Q: What are the two sequences?

A: The target is a NusB/RsmB/TIM44 domain-containing protein from Ureaplasma diversum, possibly just one domain of it: MRTQWQKRVKLFQFSYAFLQNKNDPLKMVENALLHFDFSDEWLKAAEFVIAECDQIINLIKPFLNTNWSWERLSLVDRSLLIAAYAESIIIKTPKDVLIDQTIITAKNFGDAISFQYINAILDRLIK

The starting binder is a nanobody: QVQLQESGGGLVQPGGSLRLSCAASGTPFSLPFAGWYRQAPGKERELVASIYSTGSTIYAESVEGRFTISRDNVKNTLYLQMNSLKPEDTAMYYCRDALTNSWGQGTQVTVSS

Q: Where do they meet?

A: On a helical face of the target, with residues numbered sequentially along each chain rather than by an antibody scheme. The binder's CDR1 reaches target V29 and I50, and its CDR2 lies across K44, E47, F48, A51 and I90. Its CDR3 meets target P25, A51 and E52, and its framework Y37 hydrogen-bonds to that same E52. All structures and effects here come from computational prediction, and none has been confirmed by experiment.

Q: Each round edits the best design so far and is compared with it. What about F33Y with I58R? Binder F33 touches target V29 and I50, while I58 touches K44, F48 and I90.

A: The pair is expected to hurt, and no reliable pose emerges. Both edits add polarity at largely nonpolar contacts, and arginine may be repelled by target K44. The starting design stays.

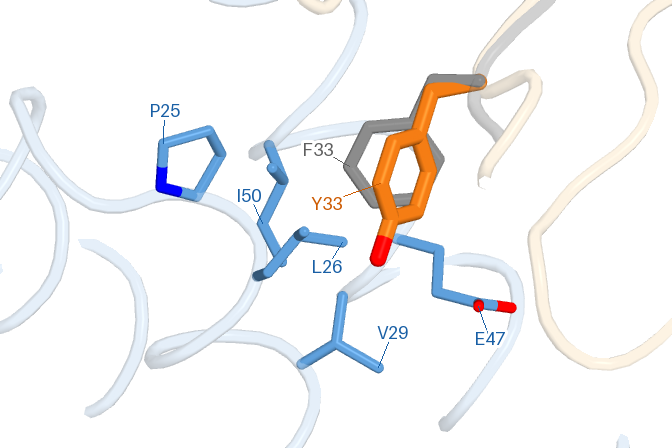
F33Y overlaid on the earlier pose near target V29 and I50, with the old side chain gray, the new one orange and target residues blue. Throughout, dashed lines are the polar contacts of just the one model drawn; some don't hold up in repeat predictions, and the text doesn't count them.

Q: And I58L with L99F? Binder I58 lies against target K44, F48 and I90, and L99 in CDR3 against P25.

A: Predicted binding is reduced, and the binder's placement becomes uncertain. Both positions remain hydrophobic, so shape may be the problem, though either edit could be responsible.

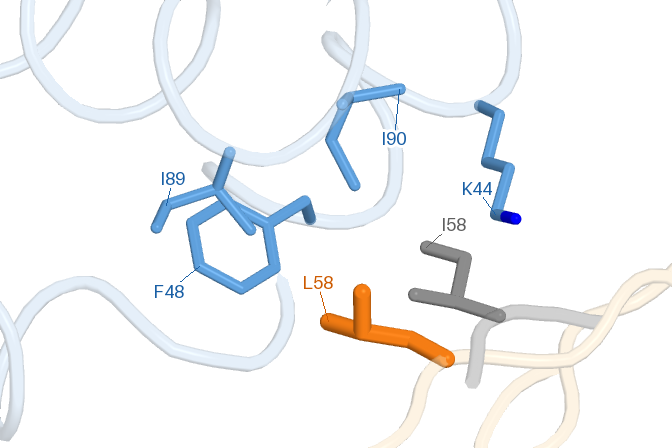
I58L beside target K44, F48, I89 and I90.

Q: Binder L31 in CDR1 has no lasting contact with the target. What does L31Y do?

A: It is computed to be unfavorable, with no dependable pose. The contacts don't explain why.

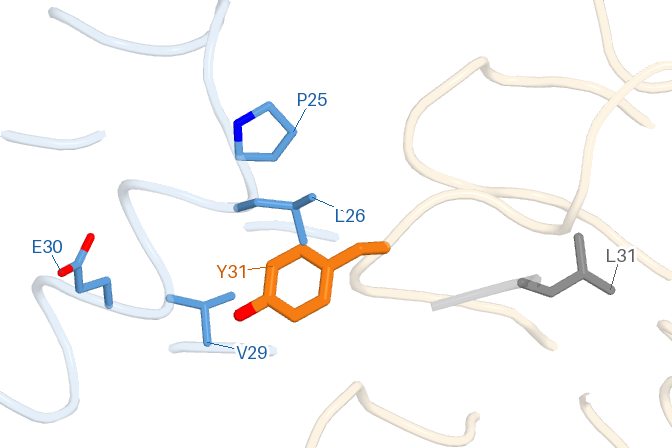
L31Y overlaid on the earlier pose near target P25, L26 and V29.

Q: Binder Y52 in CDR2 rests against target E47, F48 and A51. How does Y52D fare?

A: It is predicted to impair binding, and the docking is unclear. Aspartate probably loses the ring's broad contact while bringing negative charge close to target E47.

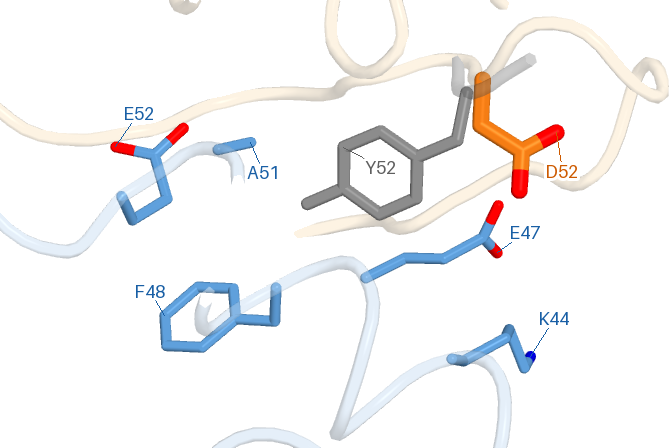
Y52D overlaid on the earlier pose near target E47, F48 and A51.

Q: What if Y52H changes that ring and T54L replaces the binder threonine that hydrogen-bonds to target E47?

A: Together they are expected to hurt, leaving the complex poorly defined. Histidine offers a smaller ring and leucine has no hydroxyl, so either loss could matter.

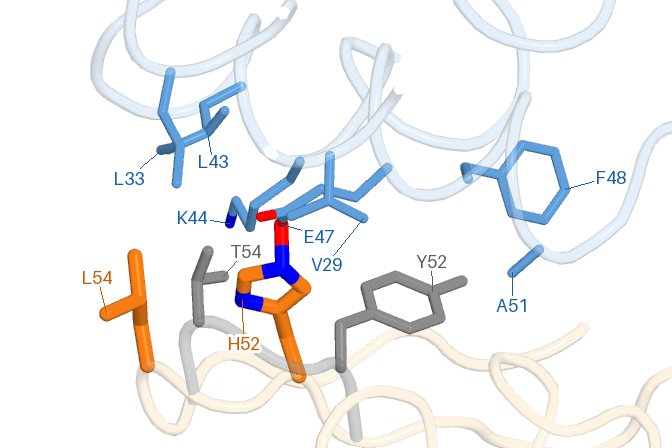
Y52H and T54L beside target K44, E47, F48 and A51.

Q: And T54W with S56H? These CDR2 residues meet target E47 and K44, respectively.

A: Predicted binding drops, and no trustworthy arrangement appears. Two bulky rings may crowd a loop that runs close to the target helix, and the threonine hydroxyl is gone too.

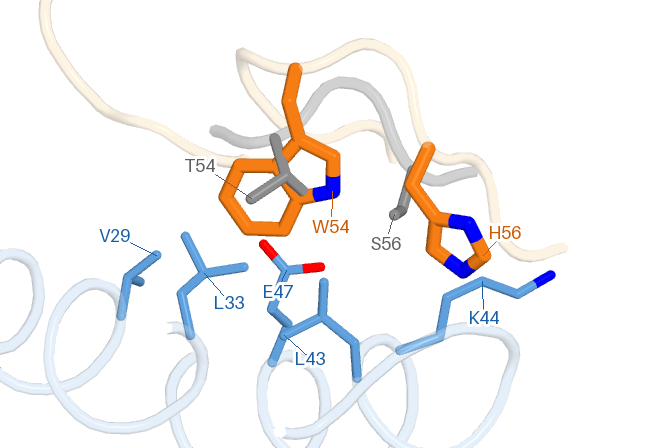
T54W and S56H overlaid on the earlier pose near target L43, K44 and E47.

Q: Y52I puts a branched hydrocarbon where the binder's tyrosine meets target E47, F48 and A51. What follows?

A: The edit is computed to be unfavorable, and the pose is in doubt. Isoleucine adds no charge, which suggests that losing the tyrosine's size and flat shape is costly in itself.

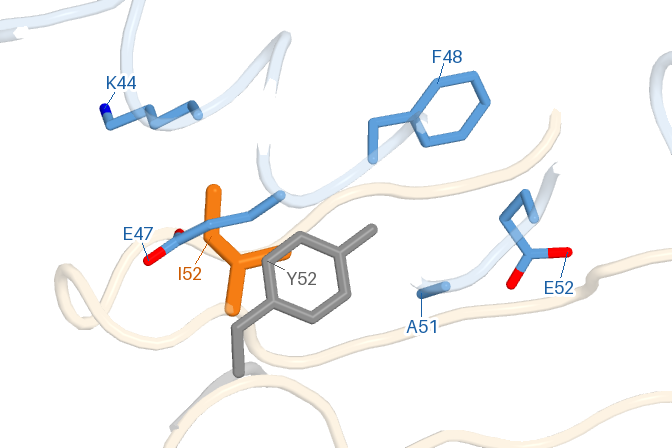
Y52I beside target E47, F48 and A51.

Q: Binder S56 sits against target K44. What about S56R alone?

A: It is expected to hurt, and the binder finds no clear placement. Although target E47 is nearby, a long, positive side chain may be too large here or be repelled by K44.

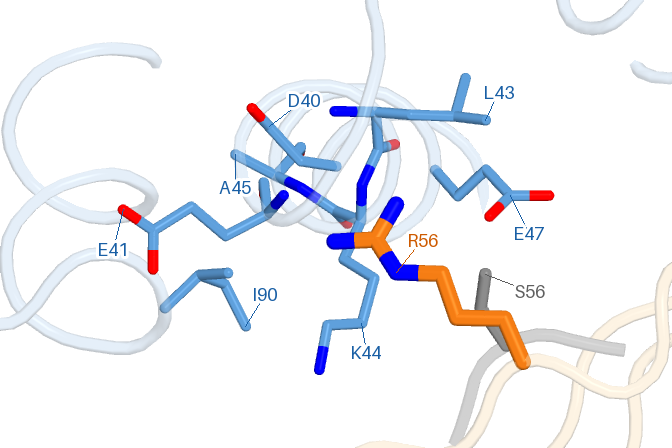
S56R overlaid on the earlier pose near target E41, K44 and E47.

Q: What does F33M do to the CDR1 position that touches target V29 and I50?

A: It is predicted to improve binding and is carried forward. Binder M33 keeps target I50, gives up V29 and reaches E47 and A51. Flexible, nonpolar methionine may follow this surface better than a rigid ring.

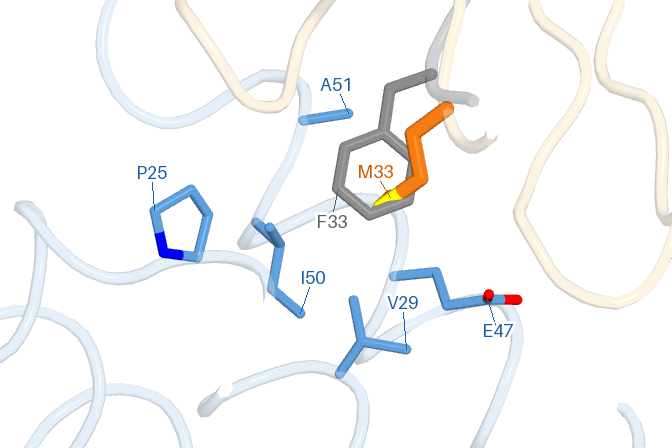
F33M beside target V29, E47, I50 and A51.

Q: With M33 in place, what about S50Q? This CDR2 serine only grazes target E52.

A: Predicted binding is sharply reduced, with no credible pose. The slight original contact explains little, but there may be no room for a longer side chain.

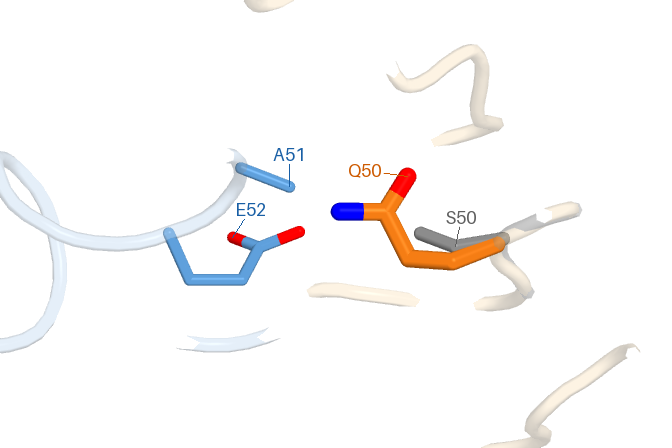
S50Q overlaid on the earlier pose near target A51 and E52.

Q: And Y52H with T57Q? Binder Y52 now touches target K44 as well as E47, F48 and A51, and T57 hydrogen-bonds to K44 through its backbone.

A: The pair is expected to hurt badly, leaving the docking unresolved. Glutamine could in principle keep a backbone bond, so the smaller ring is a plausible cause, though it is not isolated.

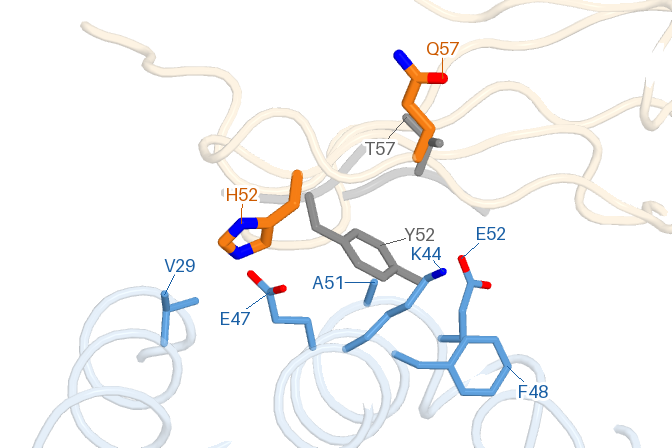
Y52H and T57Q overlaid on the earlier pose near target K44, E47 and F48.

Q: How does Y52D fare in the M33 design, where the tyrosine spans target K44, E47, F48 and A51?

A: It is computed to be strongly unfavorable, without a settled pose. Methionine apparently cannot make up for replacing the ring with a short acid.

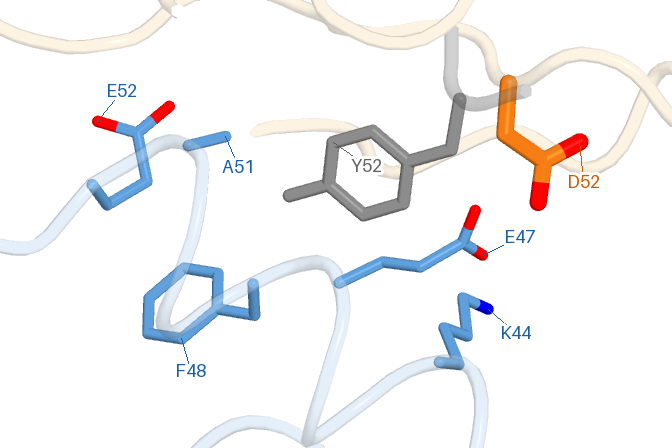
Y52D overlaid on the earlier pose near target K44, E47, F48 and A51.

Q: What about P32N with L99I? Binder P32 in CDR1 has no persistent target contact, and L99 now touches target P25 and L26.

A: Predicted binding is improved, and both edits join the best design so far. Binder N32 still makes no lasting contact, I99 keeps the same partners, and Y52 loses target K44. The contacts don't account for the gain, though removing proline might relax the loop.

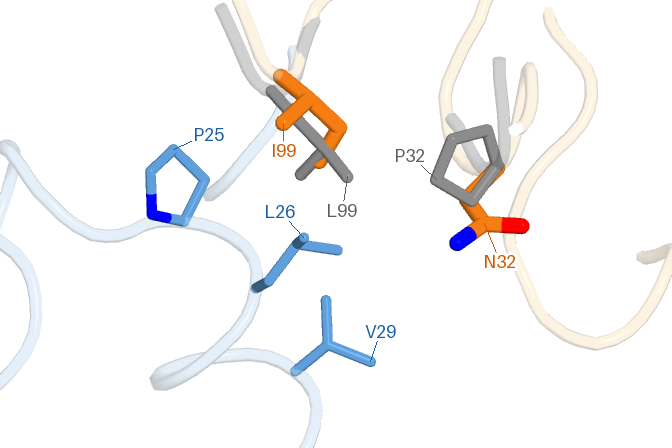
L99I and P32N with target P25, L26 and V29.

Q: And S53T with I99L? Binder S53 in CDR2 hydrogen-bonds to target E47 through both backbone and side chain, while I99 meets P25 and L26.

A: Predicted binding is essentially unchanged, so neither is kept. Binder T53 retains the backbone bond, loses the side-chain bond and touches target V29, while L99 has the same partners as isoleucine. The effects may be small, or may cancel.

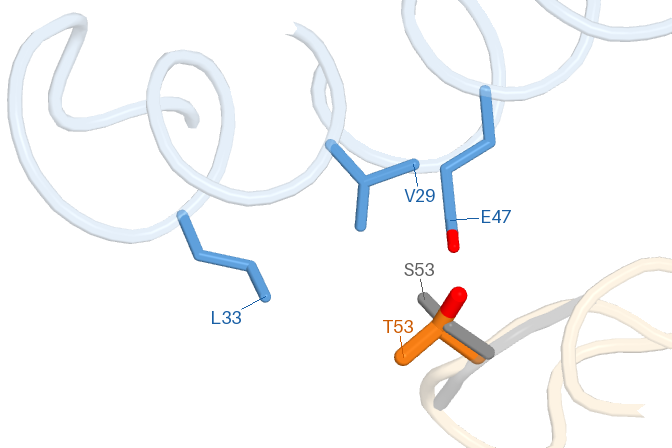
S53T beside target V29, L33 and E47.

Q: What about S53R with A98F? Binder S53 bonds to target E47, and A98 in CDR3 touches target A51.

A: These are predicted to impair binding severely, and the pose becomes unreliable. Both replace small residues at close contacts with large ones, so crowding is likely at one position or both.

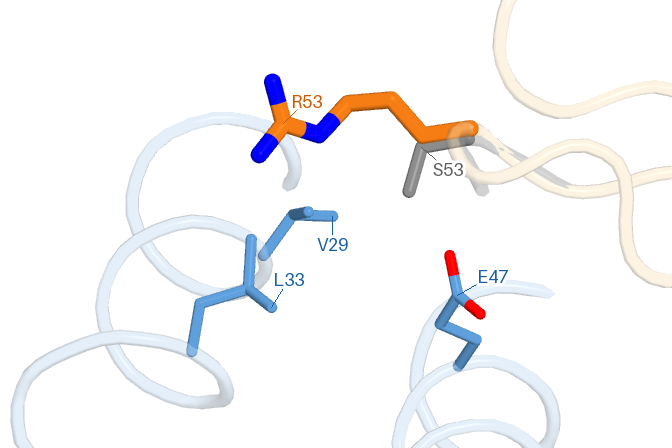
S53R overlaid on the earlier pose near target V29, L33 and E47.

Q: And Y52D with S56L? Here binder Y52 contacts target E47, F48 and A51, and S56 contacts K44.

A: A large loss of binding is predicted, with no well-defined complex. Y52D is unfavorable alone in earlier rounds, so this says little about leucine.

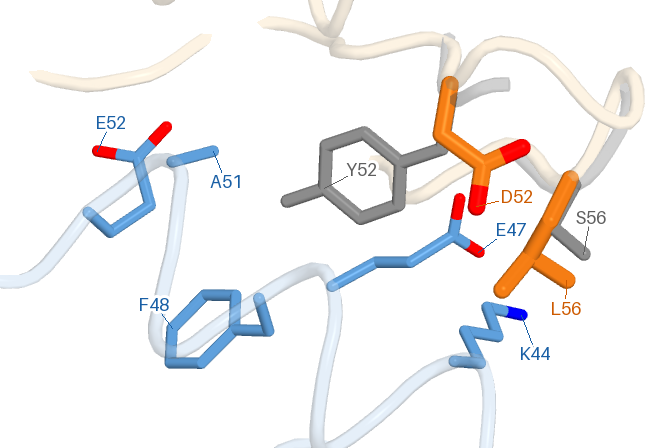
Y52D and S56L overlaid on the earlier pose near target K44, E47 and F48.

Q: What happens with Y52K and R96Y? Besides replacing the same tyrosine, this changes the CDR3 arginine that forms a salt bridge with target E52 and hydrogen-bonds to the backbone of A51.

A: The combination is computed to be highly unfavorable, and the binder adopts a different pose. Its K52 forms a salt bridge with target D37, while its Y96 touches K27, N31 and H35 and hydrogen-bonds to N31. These contacts apparently cannot replace the original ones.

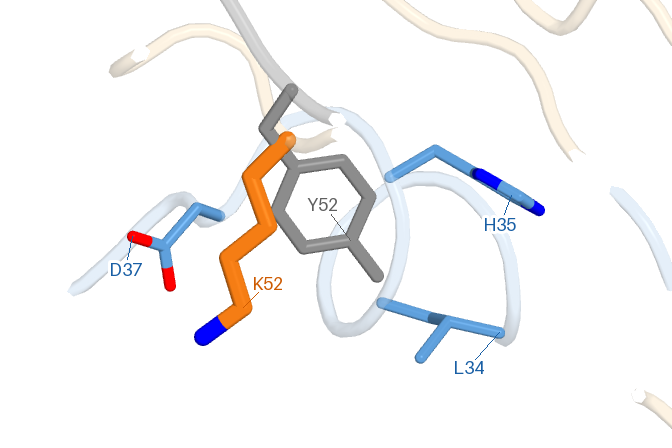
Y52K near target L34, H35 and D37, with the old binder overlaid on the new pose.

Q: S53A removes the binder hydroxyl that bonds to target E47. What is its effect?

A: It is expected to help and is kept. Binder A53 retains the backbone bond and touches target V29. Binder T54 gains contact with E47, including a backbone hydrogen bond, and Y52 regains K44. Threonine at 53 also reaches V29, in a pair with no predicted gain, so alanine's smaller size may be what lets the loop settle.

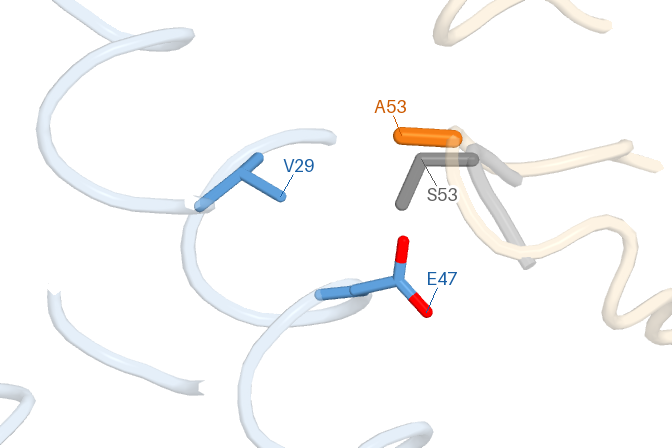
S53A beside target V29 and E47.

Q: And A34T with I58Y? Binder A34 in CDR1 has no stable target contact, while I58 touches target K44, F48 and I90.

A: This pair is predicted to improve binding, and both edits are kept. Binder Y58 leaves target K44 and F48 and lies against I89 and I90. Binder T34 still has no stable contact, and Y52 loses target A51. The ring may cover the two isoleucines well, but an indirect effect of T34 cannot be excluded.

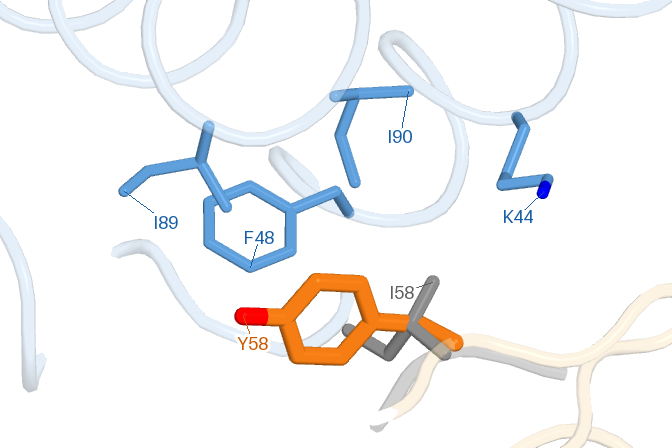
I58Y beside target K44, F48, I89 and I90.

Q: Which design is best overall?

A: The one carrying P32N, F33M, A34T, S53A, I58Y and L99I. Its predicted binding is far better than the start's, and its modelled interface is well defined: QVQLQESGGGLVQPGGSLRLSCAASGTPFSLNMTGWYRQAPGKERELVASIYATGSTYYAESVEGRFTISRDNVKNTLYLQMNSLKPEDTAMYYCRDAITNSWGQGTQVTVSS

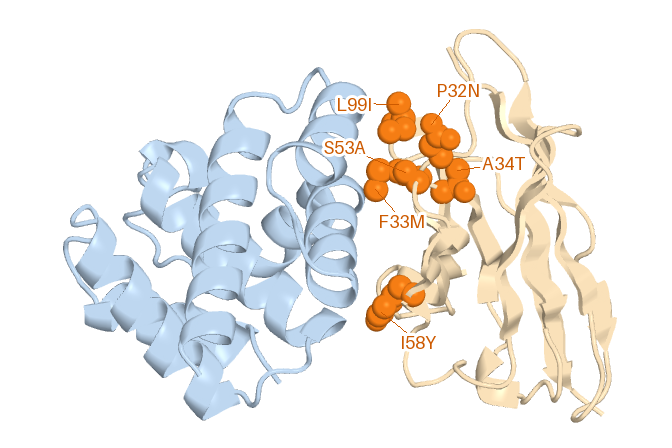
The whole final complex, with the target pale blue, the binder pale orange and side chains that differ from the start as orange spheres.

Q: What does this target want from a binder?

A: The predictions favor a close-fitting CDR2 over target K44, E47 and F48. That means tyrosine at binder position 52, alanine at 53, and small hydroxyl-bearing residues at 54 and 56, which both hydrogen-bond to E47 in the final model. The backbones of binder 53 and 54 also bond to E47, and that of T57 to K44. Target E52 is held by a salt bridge from binder R96 and a hydrogen bond from Y37, with binder L47 alongside.

Around this core they favor nonpolar contact: flexible methionine at binder 33 for target V29 and I50, alanine at 98 for A51, and isoleucine or leucine at 99 for L26. Tyrosine at binder 58 appears to suit target I89 and I90, though its benefit, like those of binder N32, T34 and I99, is seen only in a pair.

They disfavor every tested replacement of binder Y52, as well as glutamine at 50, arginine at 56 and tyrosine at 31. Large side chains at binder 53, 54 and 98, arginine at 58 and the removal of R96 also look risky, although that evidence comes from combined edits.